Target, a glutathione S-transferase from rosids: MYDSLRKTWTTKGEEQEAAKKEFFEVLKTLEGQLGDKPFFGGDNFGYVDLSLIPFYCWFYTYETCGKFNVEAECPKFIAWVKRCLQRETVAKALPDGKKVFEFVSVMRTNLGLE

Starting design, a 63-residue minibinder: PSIDEILEIALNDDSAFDLVAERLREYEANPPSFGDMFRTHDYIRLKISYYDLPERIYAKLHQ

The predicted pose of the binder on its target:
């Protein structure tokens, strides 16, 4: 997941489209593993949920740079994110996606990706 | 122990709190940029674990 996320906002053209495709394949695989469970840990937030939820802070950047909508493509994954955010400890720890985008936008300009 | 090991233990074991707090202090002294995805990912996990442990301890004391 790290590599496909990074390439979506640090590349362009054919390489960017390949990274986007890989990212959605990973998310759809994760949706299958989640199944009907509320969390990857089952009824309760567990280690797998802890290890996946931080990736959400880059989703606004990813959607903005790649011009797509994760919720439209992977609605069950986003429903899981919303369940995690109901936990105050998760909500307090996750950076605001728009602030992440503001920071990354300078990097994109420096890489010539506008 | 690795950050992954500390975080896995800390989910259910209050004895890991000092290890989580120590690692979190190191990150807060020299925070990662959002472009450093590996360190930012670890930092967020440490924060979640750190916030969760005191709430569990408080709940046990007030049962």
């Amino acid at each position: 997941m790290y590599d496909s996320l990074r390439k979506t906002w640090t590349t362009k053209g054919e390489e960017q489209e390949a990274a986007k495709k890989e990212f959605f394949e990973v998310l759809k695989t994760l949706e299958g593993q989640l199944g009907d469970k509320p969390f990857f840990g089952g009824d309760n937030f567990g280690y797998v949920d802890l290890s996946l939820i931080p990736f959400y802070c880059w989703f606004y950047t990813y959607e903005t740079c790649g011009k797509f909508n994760v919720e439209a493509e992977c609605p069950k994954f986003i429903a899981w994110v919303k369940r995690c955010l109901q936990r105050e400890t998760v909500a307090k720890a996750l950076p605001d996606g728009k602030k992440v985008f503001e920071f990354v936008s300078v990097m994109r300009t420096n890489l010539g990706l506008e | 122990p690795s950050i992954d090991e500390i975080l896995e233990i800390a989910l259910n074991d209050d004895s890991a709190f000092d290890l989580v707090a120590e690692r979190l202090r190191e990150y807060e002294a020299n925070p990662p940029s959002f472009g450093d995805m590996f360190r930012t990912h670890d930092y967020i996990r440490l924060k979640i674990s750190y916030y969760d442990l005191p709430e569990r301890i408080y709940a046990k004391l007030h049962q």

The site is mostly helical. At one end lie the target's Tyr2, Arg6, Trp58, Pro95, Val100 and Phe103, in the middle Leu50, Ser51 and Pro54, and at the other end Arg87, Thr89, Lys92 and Ala93. The binder lays its third helix across this surface, helped by Phe34 in the preceding loop, while its first helix meets the target's Gly46, Tyr47 and Leu50. Every structure and outcome here comes from computer prediction, and none from an assay. Each trial is compared with the baseline, the best design up to that point.

Trial 1 combines p.Met37Gln, p.Ile44Tyr and p.Ile48Trp, and is predicted to impair binding severely. In the baseline, Met37 lies among the target's Tyr2, Leu5, Arg6 and Trp58, Ile44 against its Pro54, Ala93 and Pro95, and Ile48 against its Leu50, Val90 and Ala93. The variant cannot be placed reliably. Crowding by two large rings and the loss of a hydrophobic methionine are both plausible causes.

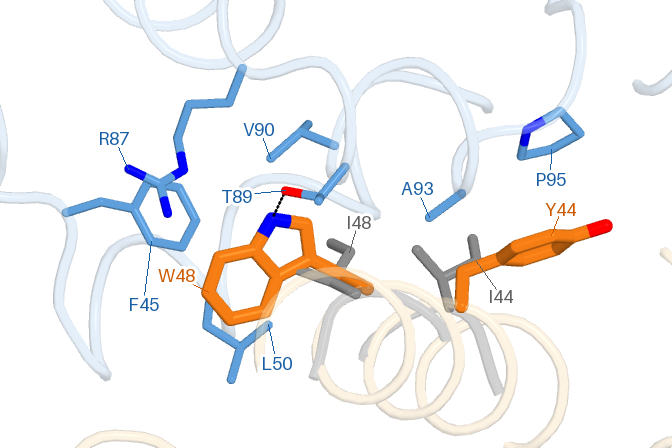
The changes p.Ile48Trp and p.Ile44Tyr near the target's Leu50, Val90, Ala93 and Pro95, with old side chains gray, new ones orange and target residues blue. Here and below, any dashes link polar atoms that lie close in one sampled model; the text goes by what most predictions agree on, which may be fewer bonds.

Trial 2, p.Phe34Tyr, leaves predicted binding about the same. Either ring rests against the target's Pro95, Val100 and Phe103, and the backbone keeps its hydrogen bond to target Trp58. The added hydroxyl finds no evident partner, and the baseline keeps Phe34.

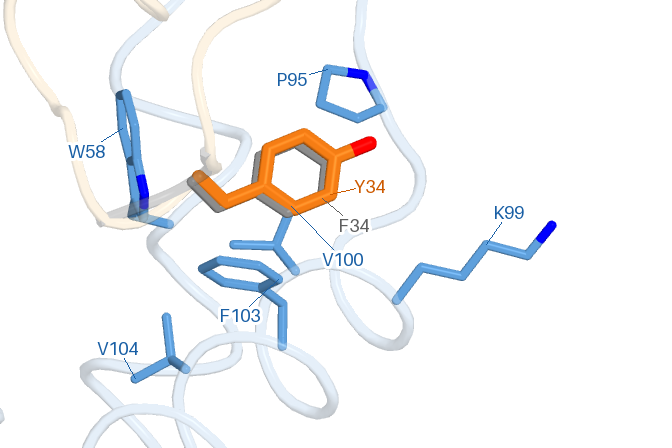
The change p.Phe34Tyr beside the target's Trp58, Pro95, Val100 and Phe103.

In trial 3, p.Tyr51Gln is computed to be neutral and is not retained. The binder's tyrosine covers the target's Thr89, Lys92 and Ala93, whereas glutamine reaches only Thr89. The ring's extra coverage therefore seems to contribute little.

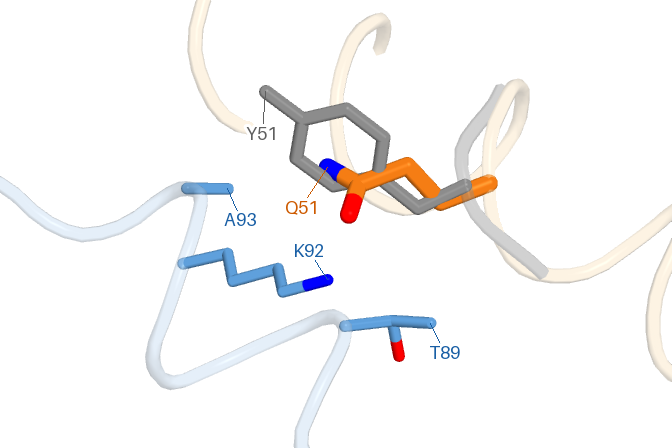
The change p.Tyr51Gln with the target's Thr89, Lys92 and Ala93.

With p.Lys47His in trial 4, the modelled interaction gets much weaker. The binder's Lys47 leans on target Ala93, and the histidine variant has no dependable bound arrangement. A short, rigid ring may fit poorly where a flexible chain lies, but that modest contact does not explain so large an effect.

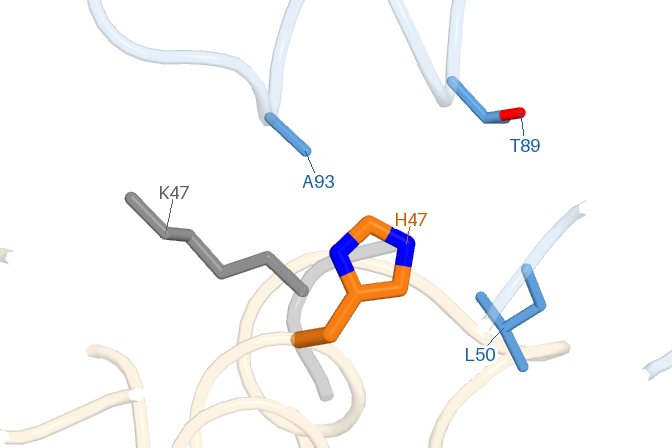
The change p.Lys47His, overlaid on the earlier design's pose, near the target's Leu50, Thr89 and Ala93.

Trial 5 brings together p.His41Asn, p.Ile44Tyr and p.Asp52Tyr, and is computed to be strongly unfavorable. The binder's His41 normally hydrogen bonds to target Tyr2 and the backbone of target Ser51, with its ring against the target's Pro54 and Phe55. Binder Asp52 forms a salt bridge with target Arg87. The variant gives up that ring and that charge while enlarging position 44, and its placement is too uncertain to show which matters most.

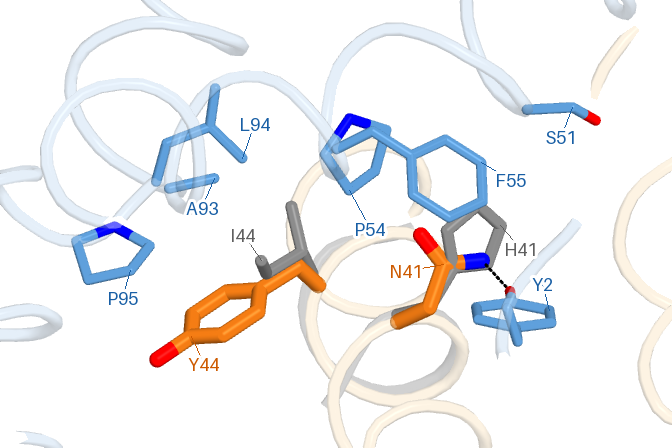
The changes p.His41Asn and p.Ile44Tyr among the target's Tyr2, Ser51, Pro54, Phe55 and Pro95.

Trial 6, p.Arg45Asn, is predicted to impair binding greatly. The binder's arginine runs along the target's Leu50 and Ser51 and hydrogen bonds to its Tyr47 and Ser51. Asparagine still touches Leu50 and bonds to its backbone, but loses both of arginine's hydrogen bonds, and binder Leu11 slips off target Gly46. The position appears to need a long reach as well as a polar tip.

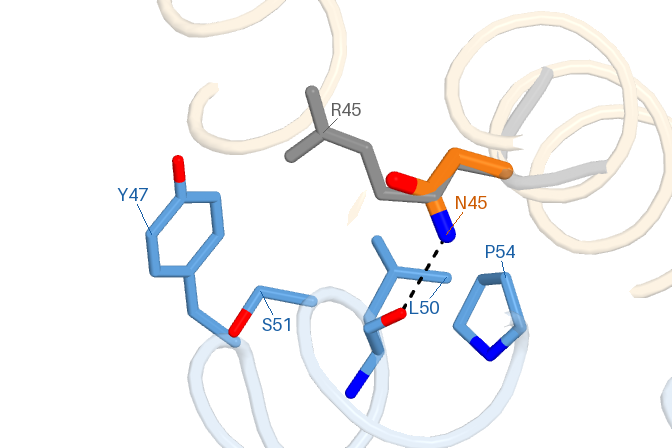
The change p.Arg45Asn facing the target's Tyr47, Leu50, Ser51 and Pro54.

In trial 7, p.Phe38Tyr makes no real difference to predicted binding. Both rings lie against target Tyr2, and the hydroxyl adds no interaction. The binder's Glu55 is no longer close to the like-charged target Glu88, with no apparent benefit. Phe38 stays in the baseline.

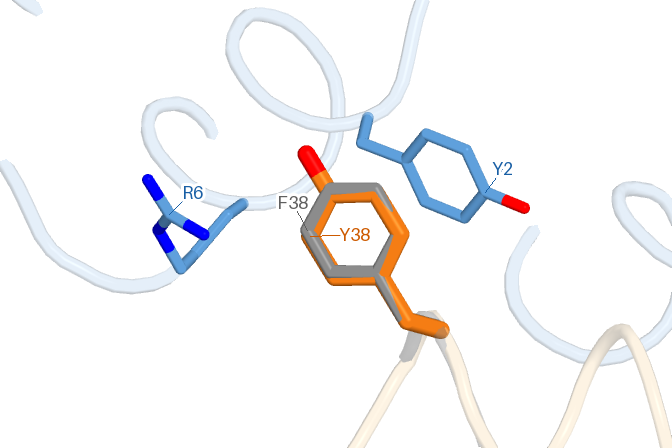
The change p.Phe38Tyr next to the target's Tyr2 and Arg6.

Trial 8 makes p.Phe34Asp, p.Ile48Tyr and p.Glu55Asn, and the modelled interaction gets far weaker. No trustworthy complex emerges. Aspartate replaces the ring on the target's hydrophobic Pro95, Val100 and Phe103, and tyrosine adds bulk between its Leu50, Val90 and Ala93. Either could outweigh any relief from removing the binder's charge near target Glu88.

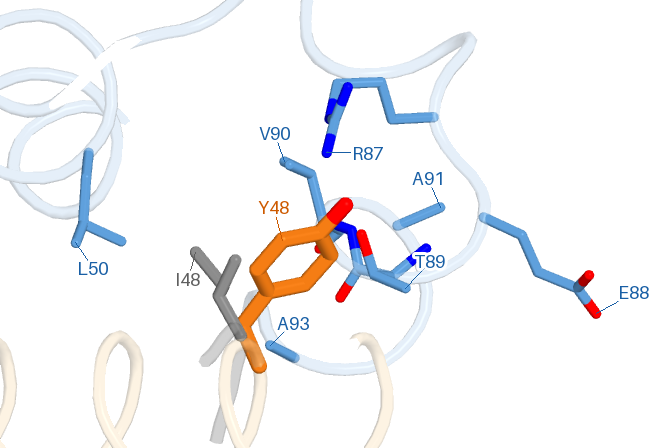
The change p.Ile48Tyr, superposed on the earlier design's pose, near the target's Leu50, Thr89, Val90 and Ala93.

Trial 9, p.Tyr51Glu, is predicted to improve binding and becomes the baseline. Like glutamine in trial 3, glutamate touches only target Thr89, so the difference may lie in its negative charge near target Lys92, although this model shows no salt bridge. Contacts also shift farther away. The binder's His41 trades its hydrogen bond to the backbone of target Ser51 for one to target Trp58, and binder Phe34 touches Trp58 instead of bonding to it.

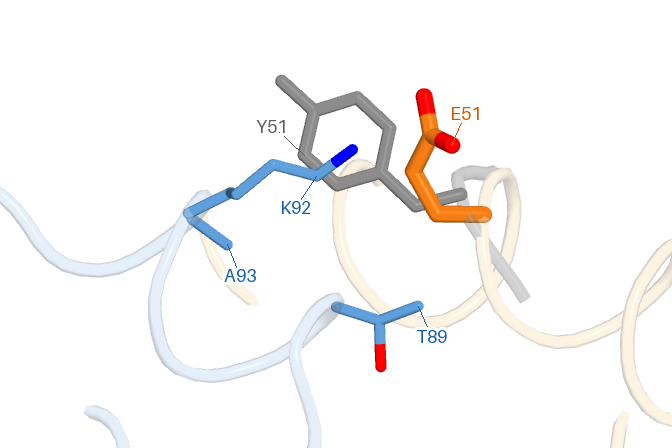
The change p.Tyr51Glu alongside the target's Thr89, Lys92 and Ala93.

Trial 10 joins p.His41Phe, p.Lys47Asn and p.Glu51Leu, a set computed to be highly unfavorable. Phenylalanine cannot make histidine's hydrogen bonds to the target's Tyr2 and Trp58. The variant also replaces the lysine that bonds to the backbone of target Ala93 in this baseline, and removes the newly acquired charge. Its position on the target is unresolved, and the three effects cannot be separated.

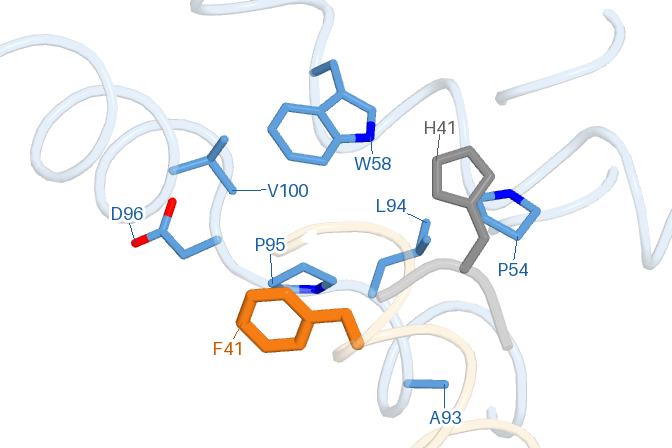
The change p.His41Phe, laid onto the earlier design's pose, near the target's Pro54, Trp58, Pro95 and Val100.

In trial 11, p.Leu11Glu, p.Gly35Asp and p.Ile48Val together are predicted to impair binding. The binder's Glu11 keeps leucine's contacts with the target's Gly46 and Tyr47 and adds a hydrogen bond to the Tyr47 backbone. Binder Asp35 meets the target's Phe103 and Met107, where glycine only grazes Phe103, and binder Val48 exchanges target Ala93 for Thr89. The new contacts may not repay the cost of putting charges against nonpolar surface and shrinking the isoleucine.

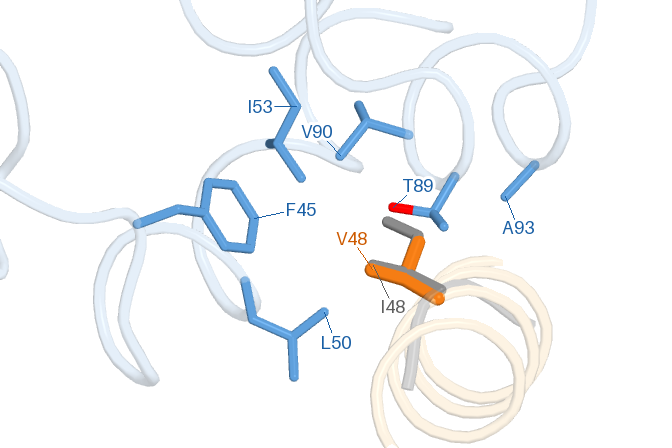
The change p.Ile48Val among the target's Leu50, Thr89, Val90 and Ala93.

Trial 12 introduces p.Phe34Lys, p.His41Tyr and p.Arg45Tyr, and the modelled interaction weakens sharply. The prediction does not settle on a binding mode. Lysine brings a charge to the hydrophobic patch around target Val100, while the tyrosines replace the side chains that hydrogen bond to the target's Tyr2, Trp58 and Ser51. Their hydroxyls probably cannot reproduce that geometry, though no change is tested alone.

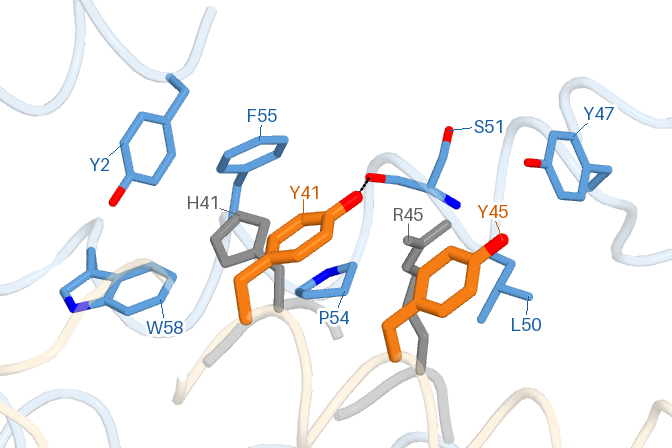
The changes p.His41Tyr and p.Arg45Tyr opposite the target's Tyr2, Leu50, Ser51, Pro54 and Trp58.

Trial 13 consists of p.Ser33Phe, p.Phe34Tyr and p.Phe38Trp, and is computed to be unfavorable. The binder's Ser33 brushes target Phe103, but phenylalanine there finds no lasting contact. Binder Tyr34 keeps the usual hydrophobic patch, Trp38 still meets only target Tyr2, and His41 turns from target Trp58 back to Ser51. Since Tyr34 is neutral in trial 2, the other two changes are likelier causes, adding bulk without gaining partners.

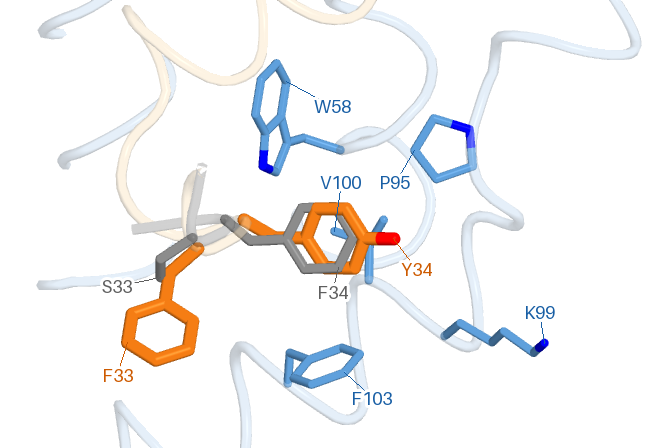
The changes p.Phe34Tyr and p.Ser33Phe by the target's Trp58, Pro95, Val100 and Phe103.

In trial 14, p.Phe38Glu is predicted to impair binding. Glutamate stays against target Tyr2 and gains a salt bridge with target Arg6, while the binder's His41 loses its hold on target Trp58. On this baseline, an ion pair may not make up for the missing aromatic surface.

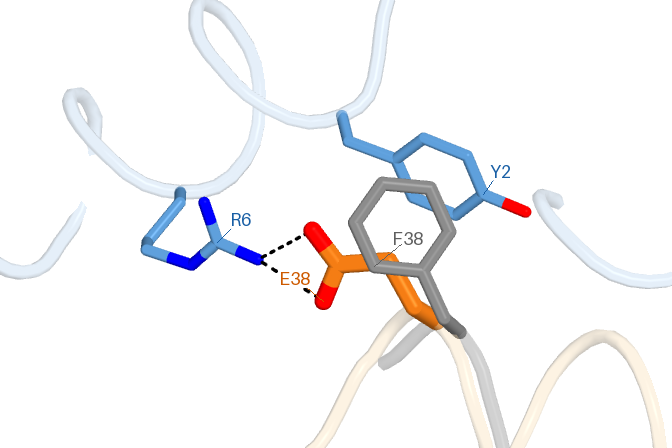
The change p.Phe38Glu with the target's Tyr2 and Arg6.

The modelled interaction also gets weaker in trial 15, with p.Asp4Gly. Both residues make only glancing contact with target Tyr47, but binder Leu11 loses touch with target Gly46. Glycine may loosen the first helix, since the direct contacts at position 4 explain little.

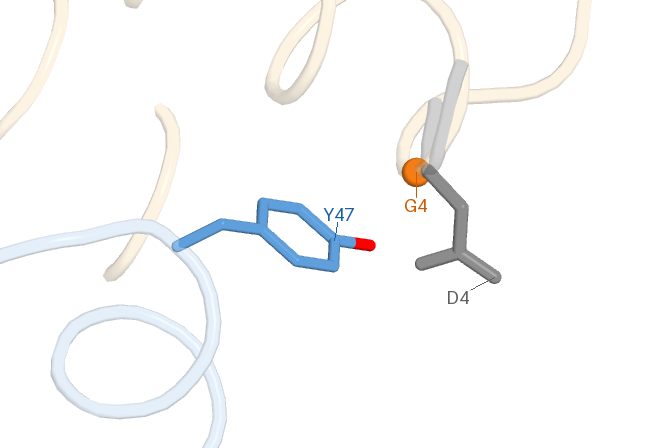
The change p.Asp4Gly near the target's Tyr47.

Trial 16, p.Asp52Pro, is computed to be unfavorable. The binder's aspartate has a salt bridge to target Arg87 and a hydrogen bond to target Thr89, whereas proline makes neither and only skims Thr89. Lacking a backbone NH, proline may also distort the third helix, which would fit binder Met37 losing contact with target Trp9.

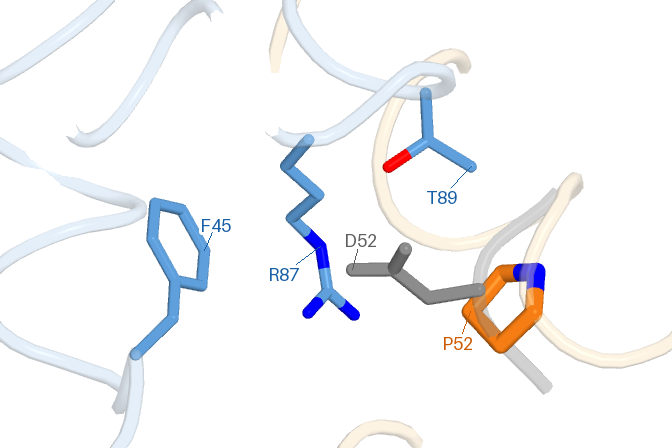
The change p.Asp52Pro beside the target's Phe45, Arg87 and Thr89.

With p.Pro54Gly in trial 17, the modelled interaction gets stronger, and the baseline now carries Glu51 and Gly54. Neither residue at binder position 54 has a persistent target contact. Removing proline may let the third helix settle differently, but the contacts do not explain the gain. Binder His41 swings from target Trp58 back to Ser51, reversing the shift in trial 9, so that switch alone is a poor guide to outcome.

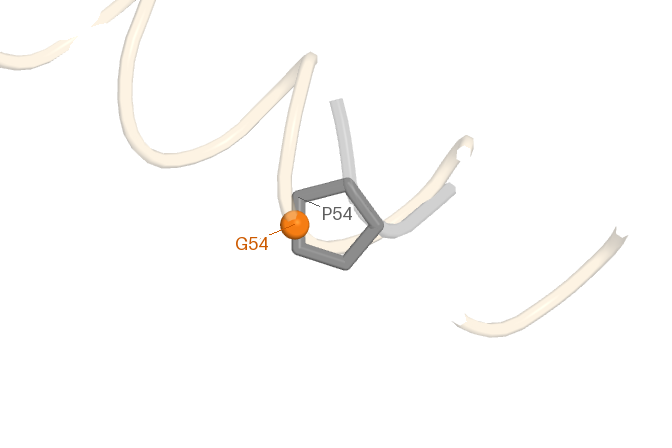
The change p.Pro54Gly, with no target residue close enough to be drawn.

Trial 18 applies p.Asp4Phe, p.Arg45Gln and p.Ile48Leu, and is predicted to impair binding heavily. In this baseline, the binder's Asp4 and Arg45 both hydrogen bond to target Tyr47, and Arg45 also bonds to target Ser51. The variant replaces both and alters the branching against target Leu50, leaving no credible docked structure. Shortening Arg45 is a likely contributor, given trial 6, but the other changes may share the cost.

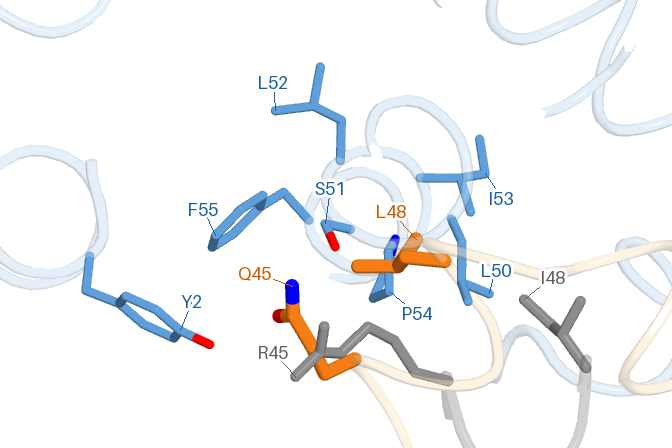
The changes p.Arg45Gln and p.Ile48Leu, overlaid on the earlier design's pose, near the target's Leu50, Ser51, Ile53 and Pro54.

Trial 19 combines p.Phe38Glu, p.Thr40His and p.Glu51Tyr, is computed to be favorable, and becomes the baseline. The binder's Glu38 forms a salt bridge with target Arg6, and His40 lies on target Pro95, whereas threonine touches target Trp58. Restored Tyr51 covers the target's Thr89, Lys92 and Ala93, giving up the salt bridge that Glu51 makes with Lys92 in the preceding baseline. Binder His41 regains its hydrogen bond to target Trp58, and binder Lys47 its bond to the backbone of target Ala93. Glu38 alone is unfavorable in trial 14, and Glu51 beats tyrosine in trial 9, so His40 or the Gly54 background may tip the balance. No variant isolates the cause.

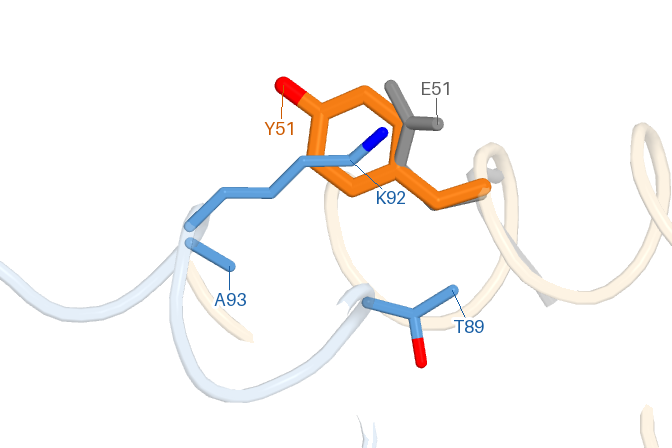
The change p.Glu51Tyr against the target's Thr89, Lys92 and Ala93.

The best design overall comes from trial 19 and carries p.Phe38Glu, p.Thr40His and p.Pro54Gly relative to the start. It is predicted to bind far better than the starting design, and its interface is modelled with confidence.

Final design: PSIDEILEIALNDDSAFDLVAERLREYEANPPSFGDMERHHDYIRLKISYYDLGERIYAKLHQ

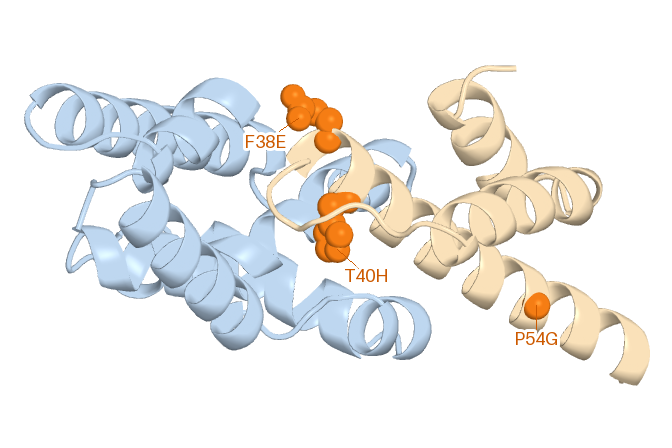
The whole final complex, with the target pale blue, the binder pale orange and side chains that differ from the start as orange spheres.

For this target, the predictions favor a helix that combines compact hydrophobic side chains with well-placed polar ones. Single changes give the clearest support to the binder's long Arg45 reaching target Ser51, Lys47 beside target Ala93, and Asp52 paired with target Arg87, although proline may disturb more than that pair. They also favor phenylalanine or tyrosine at binder position 34, over the target's Pro95, Val100 and Phe103. The binder's Met37 supplies a flexible nonpolar chain, His41 a small hydrogen-bonding ring, and Ile44 and Ile48 branched hydrophobic surfaces. These four are changed only in combinations, all unfavorable, so the case for each is less direct.

The edges allow more choice in the models. Binder position 51 accepts tyrosine, glutamine or glutamate, while Glu38 is favored only in the combination that includes His40 and Gly54. Glycine is preferred to proline at binder position 54, away from the target. The predictions argue against shortening Arg45, histidine at 47, glycine at 4 and proline at 52, and more tentatively against large rings at 44 or 48 and charges at 34.